Substitutions in a minibinder against a Curtobacterium glycosyl transferase family 28 protein

The target is a glycosyl transferase family 28 C-terminal domain-containing protein from Curtobacterium, and the binder is a three-helix design of 73 residues. Every structure and outcome here is a computer prediction, not a measurement.

Target sequence: MRILVSVGTHEQPFERLLDAVAATIDQRPQDEWIVQFGVGSWHVRTDRVTAADYLDADAMRDALEWSDLLVSQSSPGNVFGALAAGTWPLVLGRSHAAGEHVDDHQIRFARALQELGYATDVGSPDHLAELVAAESSSAPLDRAERTRTAARRARDNERAFRSDVWRVLRDRS

Starting design: MKFYQIGTELYFEGAEGNEEAQKKAEEEAFEYLKELVKEIDPDFDFDDDDEEDKELLKELLELQKKSFKKEFQ

A model of the two together, with the target as the first chain:
Amino acid sequence: MRILVSVGTHEQPFERLLDAVAATIDQRPQDEWIVQFGVGSWHVRTDRVTAADYLDADAMRDALEWSDLLVSQSSPGNVFGALAAGTWPLVLGRSHAAGEHVDDHQIRFARALQELGYATDVGSPDHLAELVAAESSSAPLDRAERTRTAARRARDNERAFRSDVWRVLRDRS
Amino acid sequence: MKFYQIGTELYFEGAEGNEEAQKKAEEEAFEYLKELVKEIDPDFDFDDDDEEDKELLKELLELQKKSFKKEFQ
């Protein structure tokens, strides 16, 4: 499988996720990876891994279109961007107790995304390899259909909101 | 609680004890909403000092919160 990893551009590193990704890469010699590690530590050097601290907008779009899975923090931009590109998101919420964010809202968001069918909530970094293996073992058409359904629902919700915004702008003045 | 999608961050009811996080989320939400308005009406020119423009952003934020509550109920 082709897997994009993104920790975002936060001031705080996301070492829990990066360490889990490094361990998963070691267990899965058949996979190809793009790893955007931000301010975190990244030391894996192998032909299967392309790593950068930052990806510009064009590189991020190309990486999403290339990938089967996104592994990332549970942020709306990453999740809905992946779904729009046909890429299934596996998300881990940044933790306040781990010094990764000012609060735990990403953890609550990751759970909600899974309950609504927008993402898989990794929950703990120790589960990442098992979850990637499960996606690799599942039928590719089942993941593609799940992703397309979630992407359509997200697009419909965005269109409804844009329509409401248009109405507010038209009625102003 | 329900979740609000505001820019790249969500609000939760019961997160009132973290004023810094809430302020950052609102600032990000306003930047997202400004961009959305420009996509819908490219001639719109926000003035950060205009009270009518500030009220528009607050109205759009409340609209987004209502739309998001429907999704996550």

The starting design rests mainly on its second and third helices. Binder Leu33, Leu36, Val37, Ile40, Leu56, Leu60, Leu63 and Gln64 cover a hydrophobic helical face made of target Phe161, Val165, Trp166, Val168 and Leu169. Binder Glu39 and Glu71 form salt bridges with target Arg162 and Arg153, respectively. Binder Phe72 meets target Leu116, and Gln5 in the binder's first helix lies against target Pro76 and Phe80. Each candidate carries substitutions in the binder and is compared with the parent, meaning the best design so far.

1. The first candidate combines p.Glu9Asp, p.Glu39Ser and p.Leu56Phe, one in each helix. In the parent, Glu9 grazes target Pro76, Glu39 pairs with target Arg162, and Leu56 rests on target Leu169 and Arg172. This variant's predicted binding underperforms the parent's, and it is dropped. No reliable pose emerges. Losing a salt bridge or crowding the leucine's site could be responsible, but the effects cannot be separated.

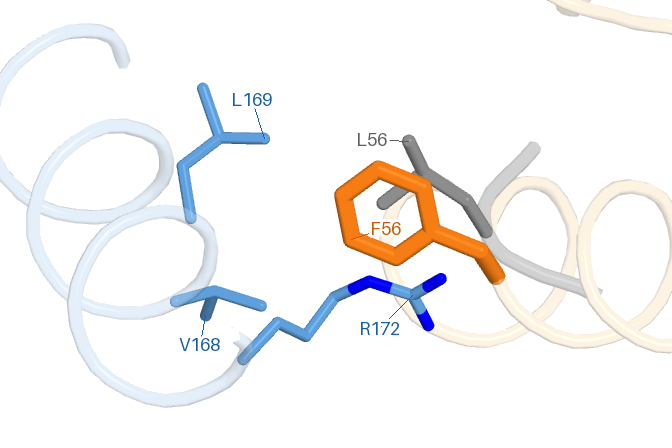
The p.Leu56Phe substitution, with the old side chain in gray, the new one in orange, and target Val168, Leu169 and Arg172 in blue. Each close-up shows one of several predicted models, with close polar atoms joined by dashes; the discussion ignores those that don't recur across predictions.

2. Next come p.Ile40Tyr in helix 2, and p.Ser67Met and p.Phe72His in helix 3. Ile40 sits against target Val165, Trp166 and Leu169, Ser67 just reaches target Phe161, and Phe72 contacts target Leu116. Compared with the parent, these substitutions produce looser predicted binding and are discarded. The binder again cannot be placed with confidence. One possible cause is that two hydrophobic contact residues become more polar.

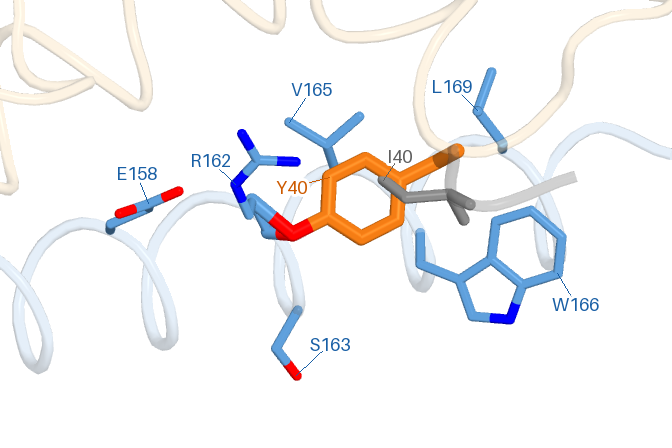
The p.Ile40Tyr substitution, shown with target Arg162, Val165, Trp166 and Leu169.

3. The single substitution p.Phe3Tyr adds a hydroxyl to a helix 1 ring that has no lasting contact with the target. Its predicted effect is to leave binding as it is, so the parent stays. The tyrosine finds no steady partner either, which probably explains why the hydroxyl matters little in this pose.

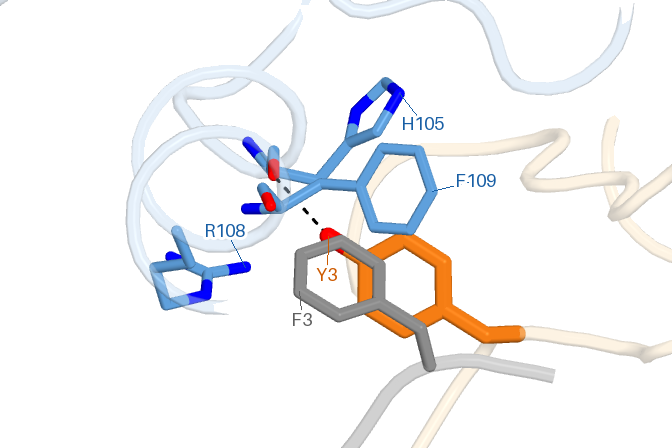
The p.Phe3Tyr substitution, with the old binder overlaid on the new pose, and target His105, Arg108 and Phe109.

4. This candidate pairs p.Glu16Asp in helix 1 with p.Phe44Lys in the loop after helix 2. Neither old residue holds a target contact. Per the model, the pair probably boosts affinity, and the candidate becomes the parent. The new residues also lack steady contacts, although binder Glu59 now leans on target Val168. The contacts at the substituted sites do not explain the gain.

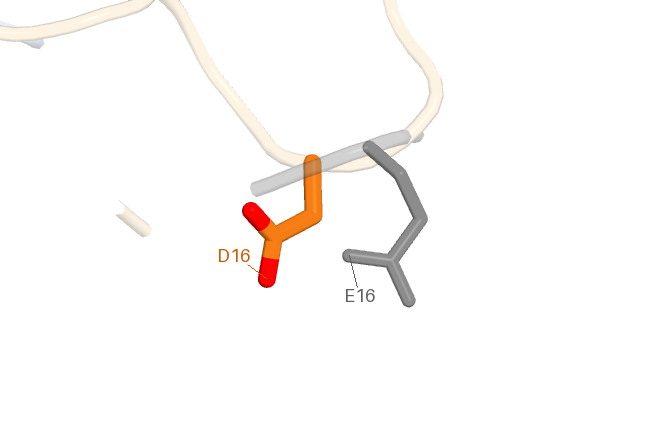
The p.Glu16Asp substitution in an overlay of the two binders, with no target residue near enough to draw.

5. Here p.Phe3Tyr returns alongside p.Lys24Glu in helix 2 and p.Gln64Leu in helix 3. Of the old residues, only Gln64 steadily engages the target, at Phe161. The mutant is expected to bind more avidly than the parent, and all three substitutions carry forward. Leu64 keeps the contact with target Phe161, Glu24 brushes target His101, and Tyr3 remains unengaged. The pose shifts, bringing binder Tyr11 and Ala15 onto target His105 and taking binder Thr8 off target Glu158. Leucine plausibly suits an aromatic neighbor better than a polar amide does, but its contribution is not isolated.

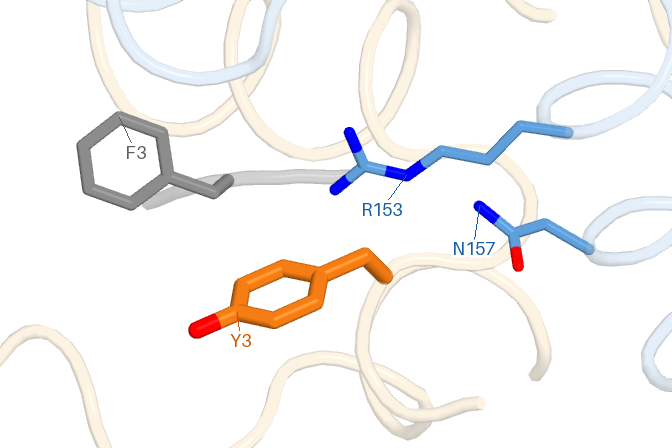
The p.Phe3Tyr substitution in an overlay on the new pose, with target Arg153 and Asn157.

6. The substitutions are p.Tyr3Trp and p.Ala15Pro in helix 1, and p.Tyr32Phe in helix 2. Tyr3 has no steady partner, Ala15 touches target His105, and Tyr32 hydrogen-bonds to target Glu158 while resting on target Phe161. In modelled binding the variant underperforms the parent, which is retained. Trp3 stays unengaged, Pro15 only skims target Arg108, and Phe32 loses the hydrogen bond and most of its contact with target Phe161. As the pose shifts, other binder residues lose their hold on target Val102, Arg108 and Phe109. Proline tends to disrupt helices and phenylalanine lacks the bonding hydroxyl, so either may contribute.

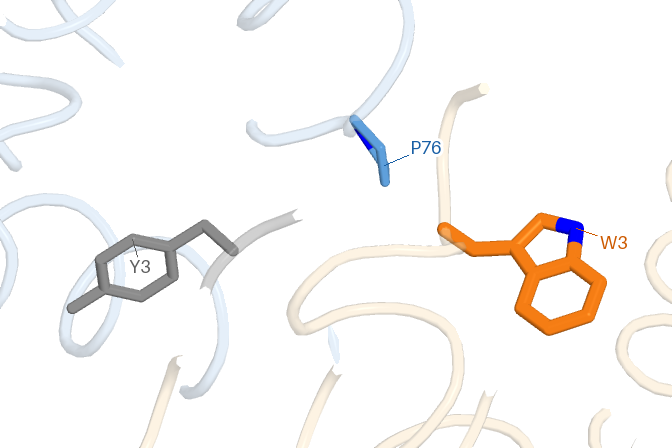
The p.Tyr3Trp substitution in an overlay on the new pose, with target Pro76.

7. The substitution p.Gln5Asp alters a helix 1 residue that, in the current parent, lies against target Glu158 and Phe161. Compared with the parent, it produces far tighter predicted binding and is kept. Asp5 hydrogen-bonds to the backbone of target Gly77, and the binder settles differently. Binder Tyr3 now meets target Asn157 and Phe161, binder Tyr4 meets target Ala154, and binder Tyr11 leaves target Pro76 and His105. The gain belongs to this one substitution. A reasonable inference is that a carboxylate suits the backbone around target Gly77 and favors a better seating of helix 1.

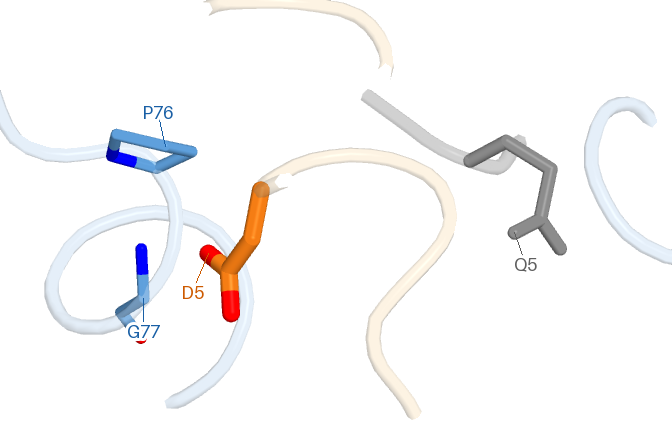
The p.Gln5Asp substitution in an overlay on the new pose, with target Pro76 and Gly77.

8. Now p.Asp5Glu lengthens the side chain bonded to target Gly77, while p.Gln73Lys changes the binder's last residue, which has no stable contact. Their computed effect is to leave binding about where it is, and neither is adopted. Glu5 nestles against target Pro76 and Gly77 without the hydrogen bond, and Lys73 stays free. This suggests that an acidic group at this spot matters more than that particular bond.

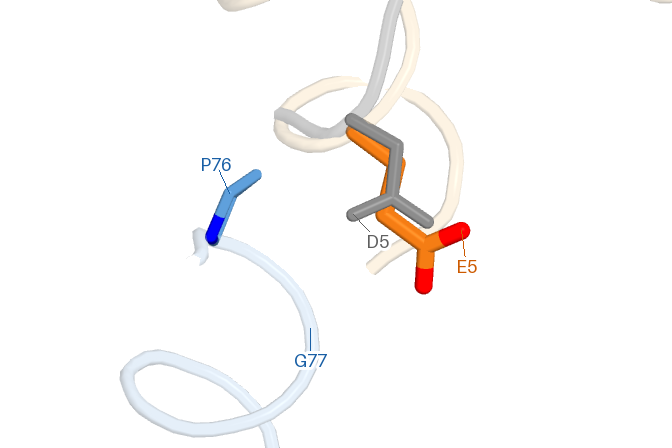
The p.Asp5Glu substitution beside target Pro76 and Gly77.

9. This candidate carries p.Glu39Leu and p.Phe72Ile. Glu39 forms the salt bridge to target Arg162, and Phe72 by now spans target Phe109, Ala112 and Leu116. Per the model, the pair probably lowers affinity by a large margin, so the parent stands. Leu39 makes no steady contact, Ile72 reaches only target Leu116, and binder Tyr3 slips off target Asn157. Leucine cannot pair with a charge, and isoleucine covers less surface than a phenyl ring. Both losses may count, in unknown proportion.

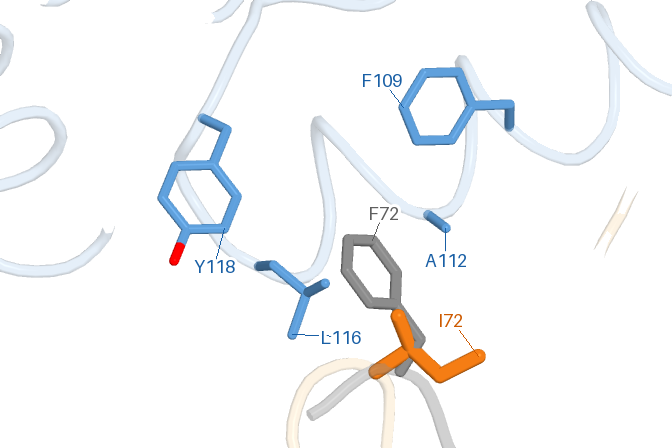
The p.Phe72Ile substitution with target Phe109, Ala112, Leu116 and Tyr118.

10. In helix 1, p.Thr8Val exchanges a hydroxyl for a methyl on a residue touching target Pro76 and Phe109. The mutant is expected to bind much as the parent does and is not taken forward. Valine keeps the same neighbors, probably because the two side chains share a branched shape and similar size.

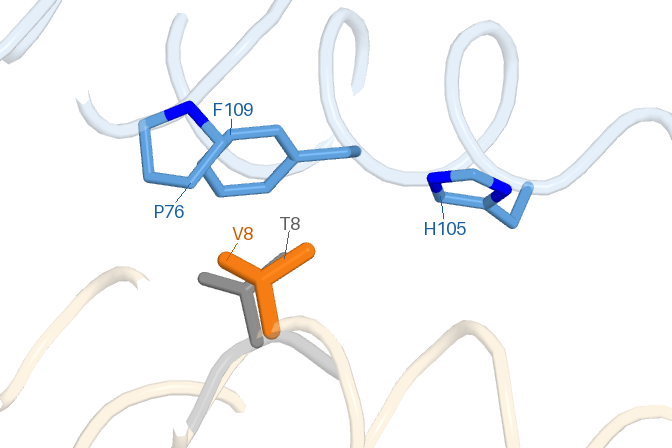
The p.Thr8Val substitution with target Pro76, His105 and Phe109.

11. Together, p.Tyr3Phe and p.Phe72Tyr remove a hydroxyl from one ring and add one to another. Tyr3 lies on target Asn157, Glu158 and Phe161, and Phe72 on target Phe109, Ala112 and Leu116. The variant's predicted binding falls short of the parent's, and it is set aside. Both rings keep their partners, while binder Glu13 comes close to the similarly charged target Asp103. That repulsion, or a hydroxyl on the nonpolar patch, may be costly, but the ring contacts alone do not explain the result.

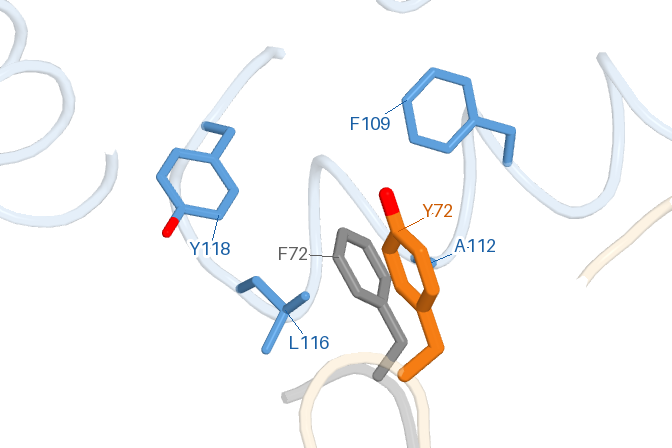
The p.Phe72Tyr substitution with target Phe109, Ala112, Leu116 and Tyr118.

12. Here p.Thr8Val is joined by p.Leu60Met in helix 3. Thr8 contacts target Pro76 and Phe109, and Leu60 covers target Val165 and Val168. Compared with the parent, the pair produces roughly equivalent computed binding, and the parent remains. Val8 preserves its contacts, but Met60 only grazes target Phe161 and Val165, and binder Ile40 loses target Val165. Binder Ser67 and Glu71 gain packing against target Phe161 and Asn157, respectively, which may compensate.

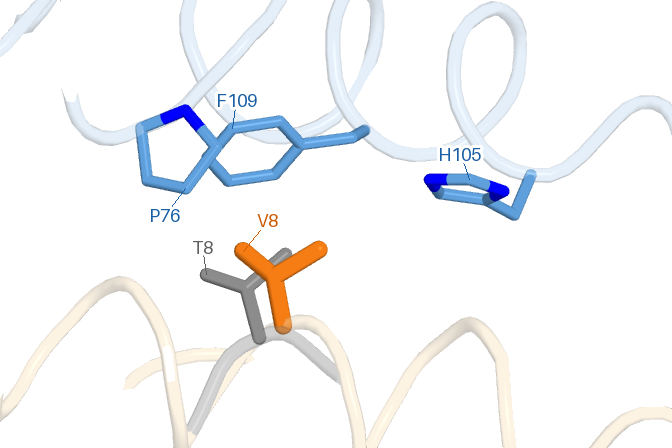
The p.Thr8Val substitution near target Pro76, His105 and Phe109.

13. This time p.Thr8Val comes with p.Ser67Asp in helix 3. Thr8 rests on target Pro76 and Phe109, and Ser67 lightly touches target Phe161. Their predicted effect is to strengthen binding, and both pass into the new parent. Val8 keeps the same partners, Asp67 sits near target Asp164, and binder Leu63 loses its contact with that residue. Since valine alone makes no difference on the same parent, the gain points to Asp67, at least in valine's company. The contacts do not explain it, because neighboring acids would ordinarily repel.

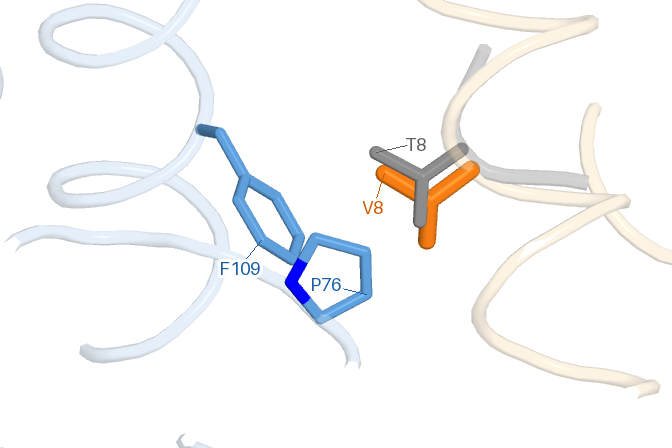
The p.Thr8Val substitution with target Pro76 and Phe109.

14. Both p.Leu56Arg and p.Glu59Phe fall in helix 3. Leu56 lies against target Leu169 and Arg172, while Glu59 touches target Val168 and forms a salt bridge with target Arg172. Per the model, the pair probably does not alter affinity, and it is not retained. Arg56 hydrogen-bonds to the backbone of target Val168 and lies along target Arg172 despite their shared charge, while Phe59 covers target Val168. The new bond and ring packing may offset the less favorable charges.

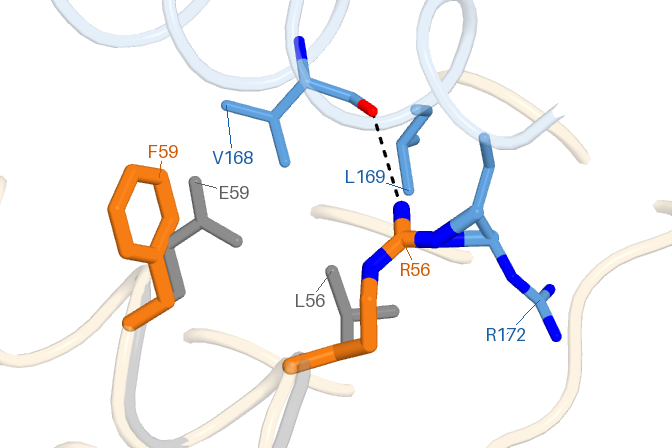
The p.Leu56Arg and p.Glu59Phe substitutions with target Val168, Leu169 and Arg172.

15. In helix 1, p.Asp5Val accompanies p.Val8Trp. Asp5 bonds to the backbone of target Gly77, and Val8 sits against target Pro76 and Phe109. The mutant is expected to bind far less avidly than the parent and is rejected. Val5 touches target Pro76 but offers neither charge nor a side-chain hydrogen bond. Trp8 keeps the old contacts and spreads onto target Ala112, Leu113 and Leu116, while binder Phe72 loses target Ala112. Loss of the acid, competition between the two rings, or both may be responsible. Touching more of the target does not guarantee better predicted binding.

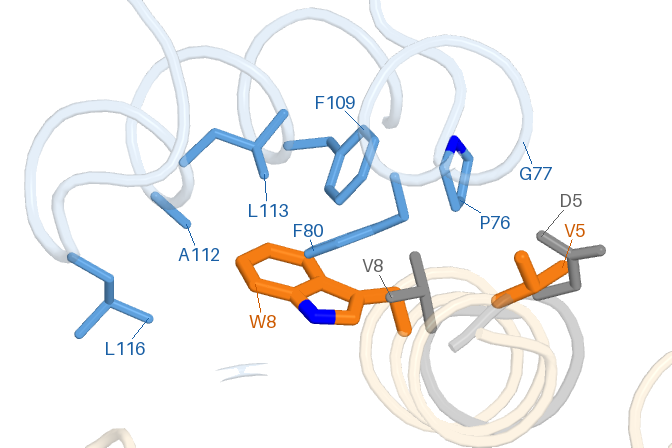
The p.Val8Trp and p.Asp5Val substitutions with target Pro76, Gly77, Phe109, Ala112, Leu113 and Leu116.

The best design is candidate 13, which is predicted to bind far better than the start and has a confidently modelled interface. It carries p.Phe3Tyr, p.Gln5Asp, p.Thr8Val, p.Glu16Asp, p.Lys24Glu, p.Phe44Lys, p.Gln64Leu and p.Ser67Asp.

Final design: MKYYDIGVELYFEGADGNEEAQKEAEEEAFEYLKELVKEIDPDKDFDDDDEEDKELLKELLELLKKDFKKEFQ

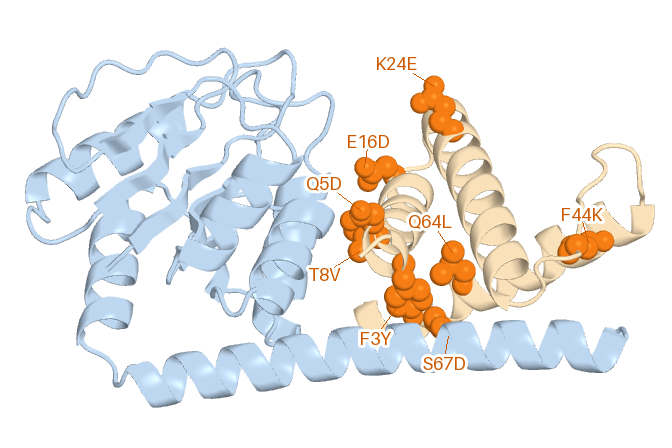
The whole final complex, with the target in pale blue, the binder in pale orange, and side chains that differ from the start as orange spheres.

Against this target, the predictions favor a binder with aliphatic side chains at positions 33, 36, 37, 40, 56, 60 and 64, covering the target helix from Phe161 to Leu169. There is some latitude, since methionine at 60 is tolerated, as is arginine at 56 together with phenylalanine at 59. Around this face, the favored design places binder Glu39 against target Arg162 and binder Glu71 against target Arg153, Tyr118 and Asn157. It also keeps binder Tyr3 by target Asn157 and Phe161, and binder Phe72 on target Phe109, Ala112 and Leu116.

The clearest predicted preference is for an acidic residue at binder position 5, beside target Pro76 and Gly77. A compact threonine or valine serves at position 8, and aspartate is favored at 67 for reasons that remain unclear. The predictions argue against removing the acid at 5 or 39, placing a bulky ring at 8, putting proline in helix 1, or replacing binder Phe72, although each of these cautions rests on candidates with several substitutions.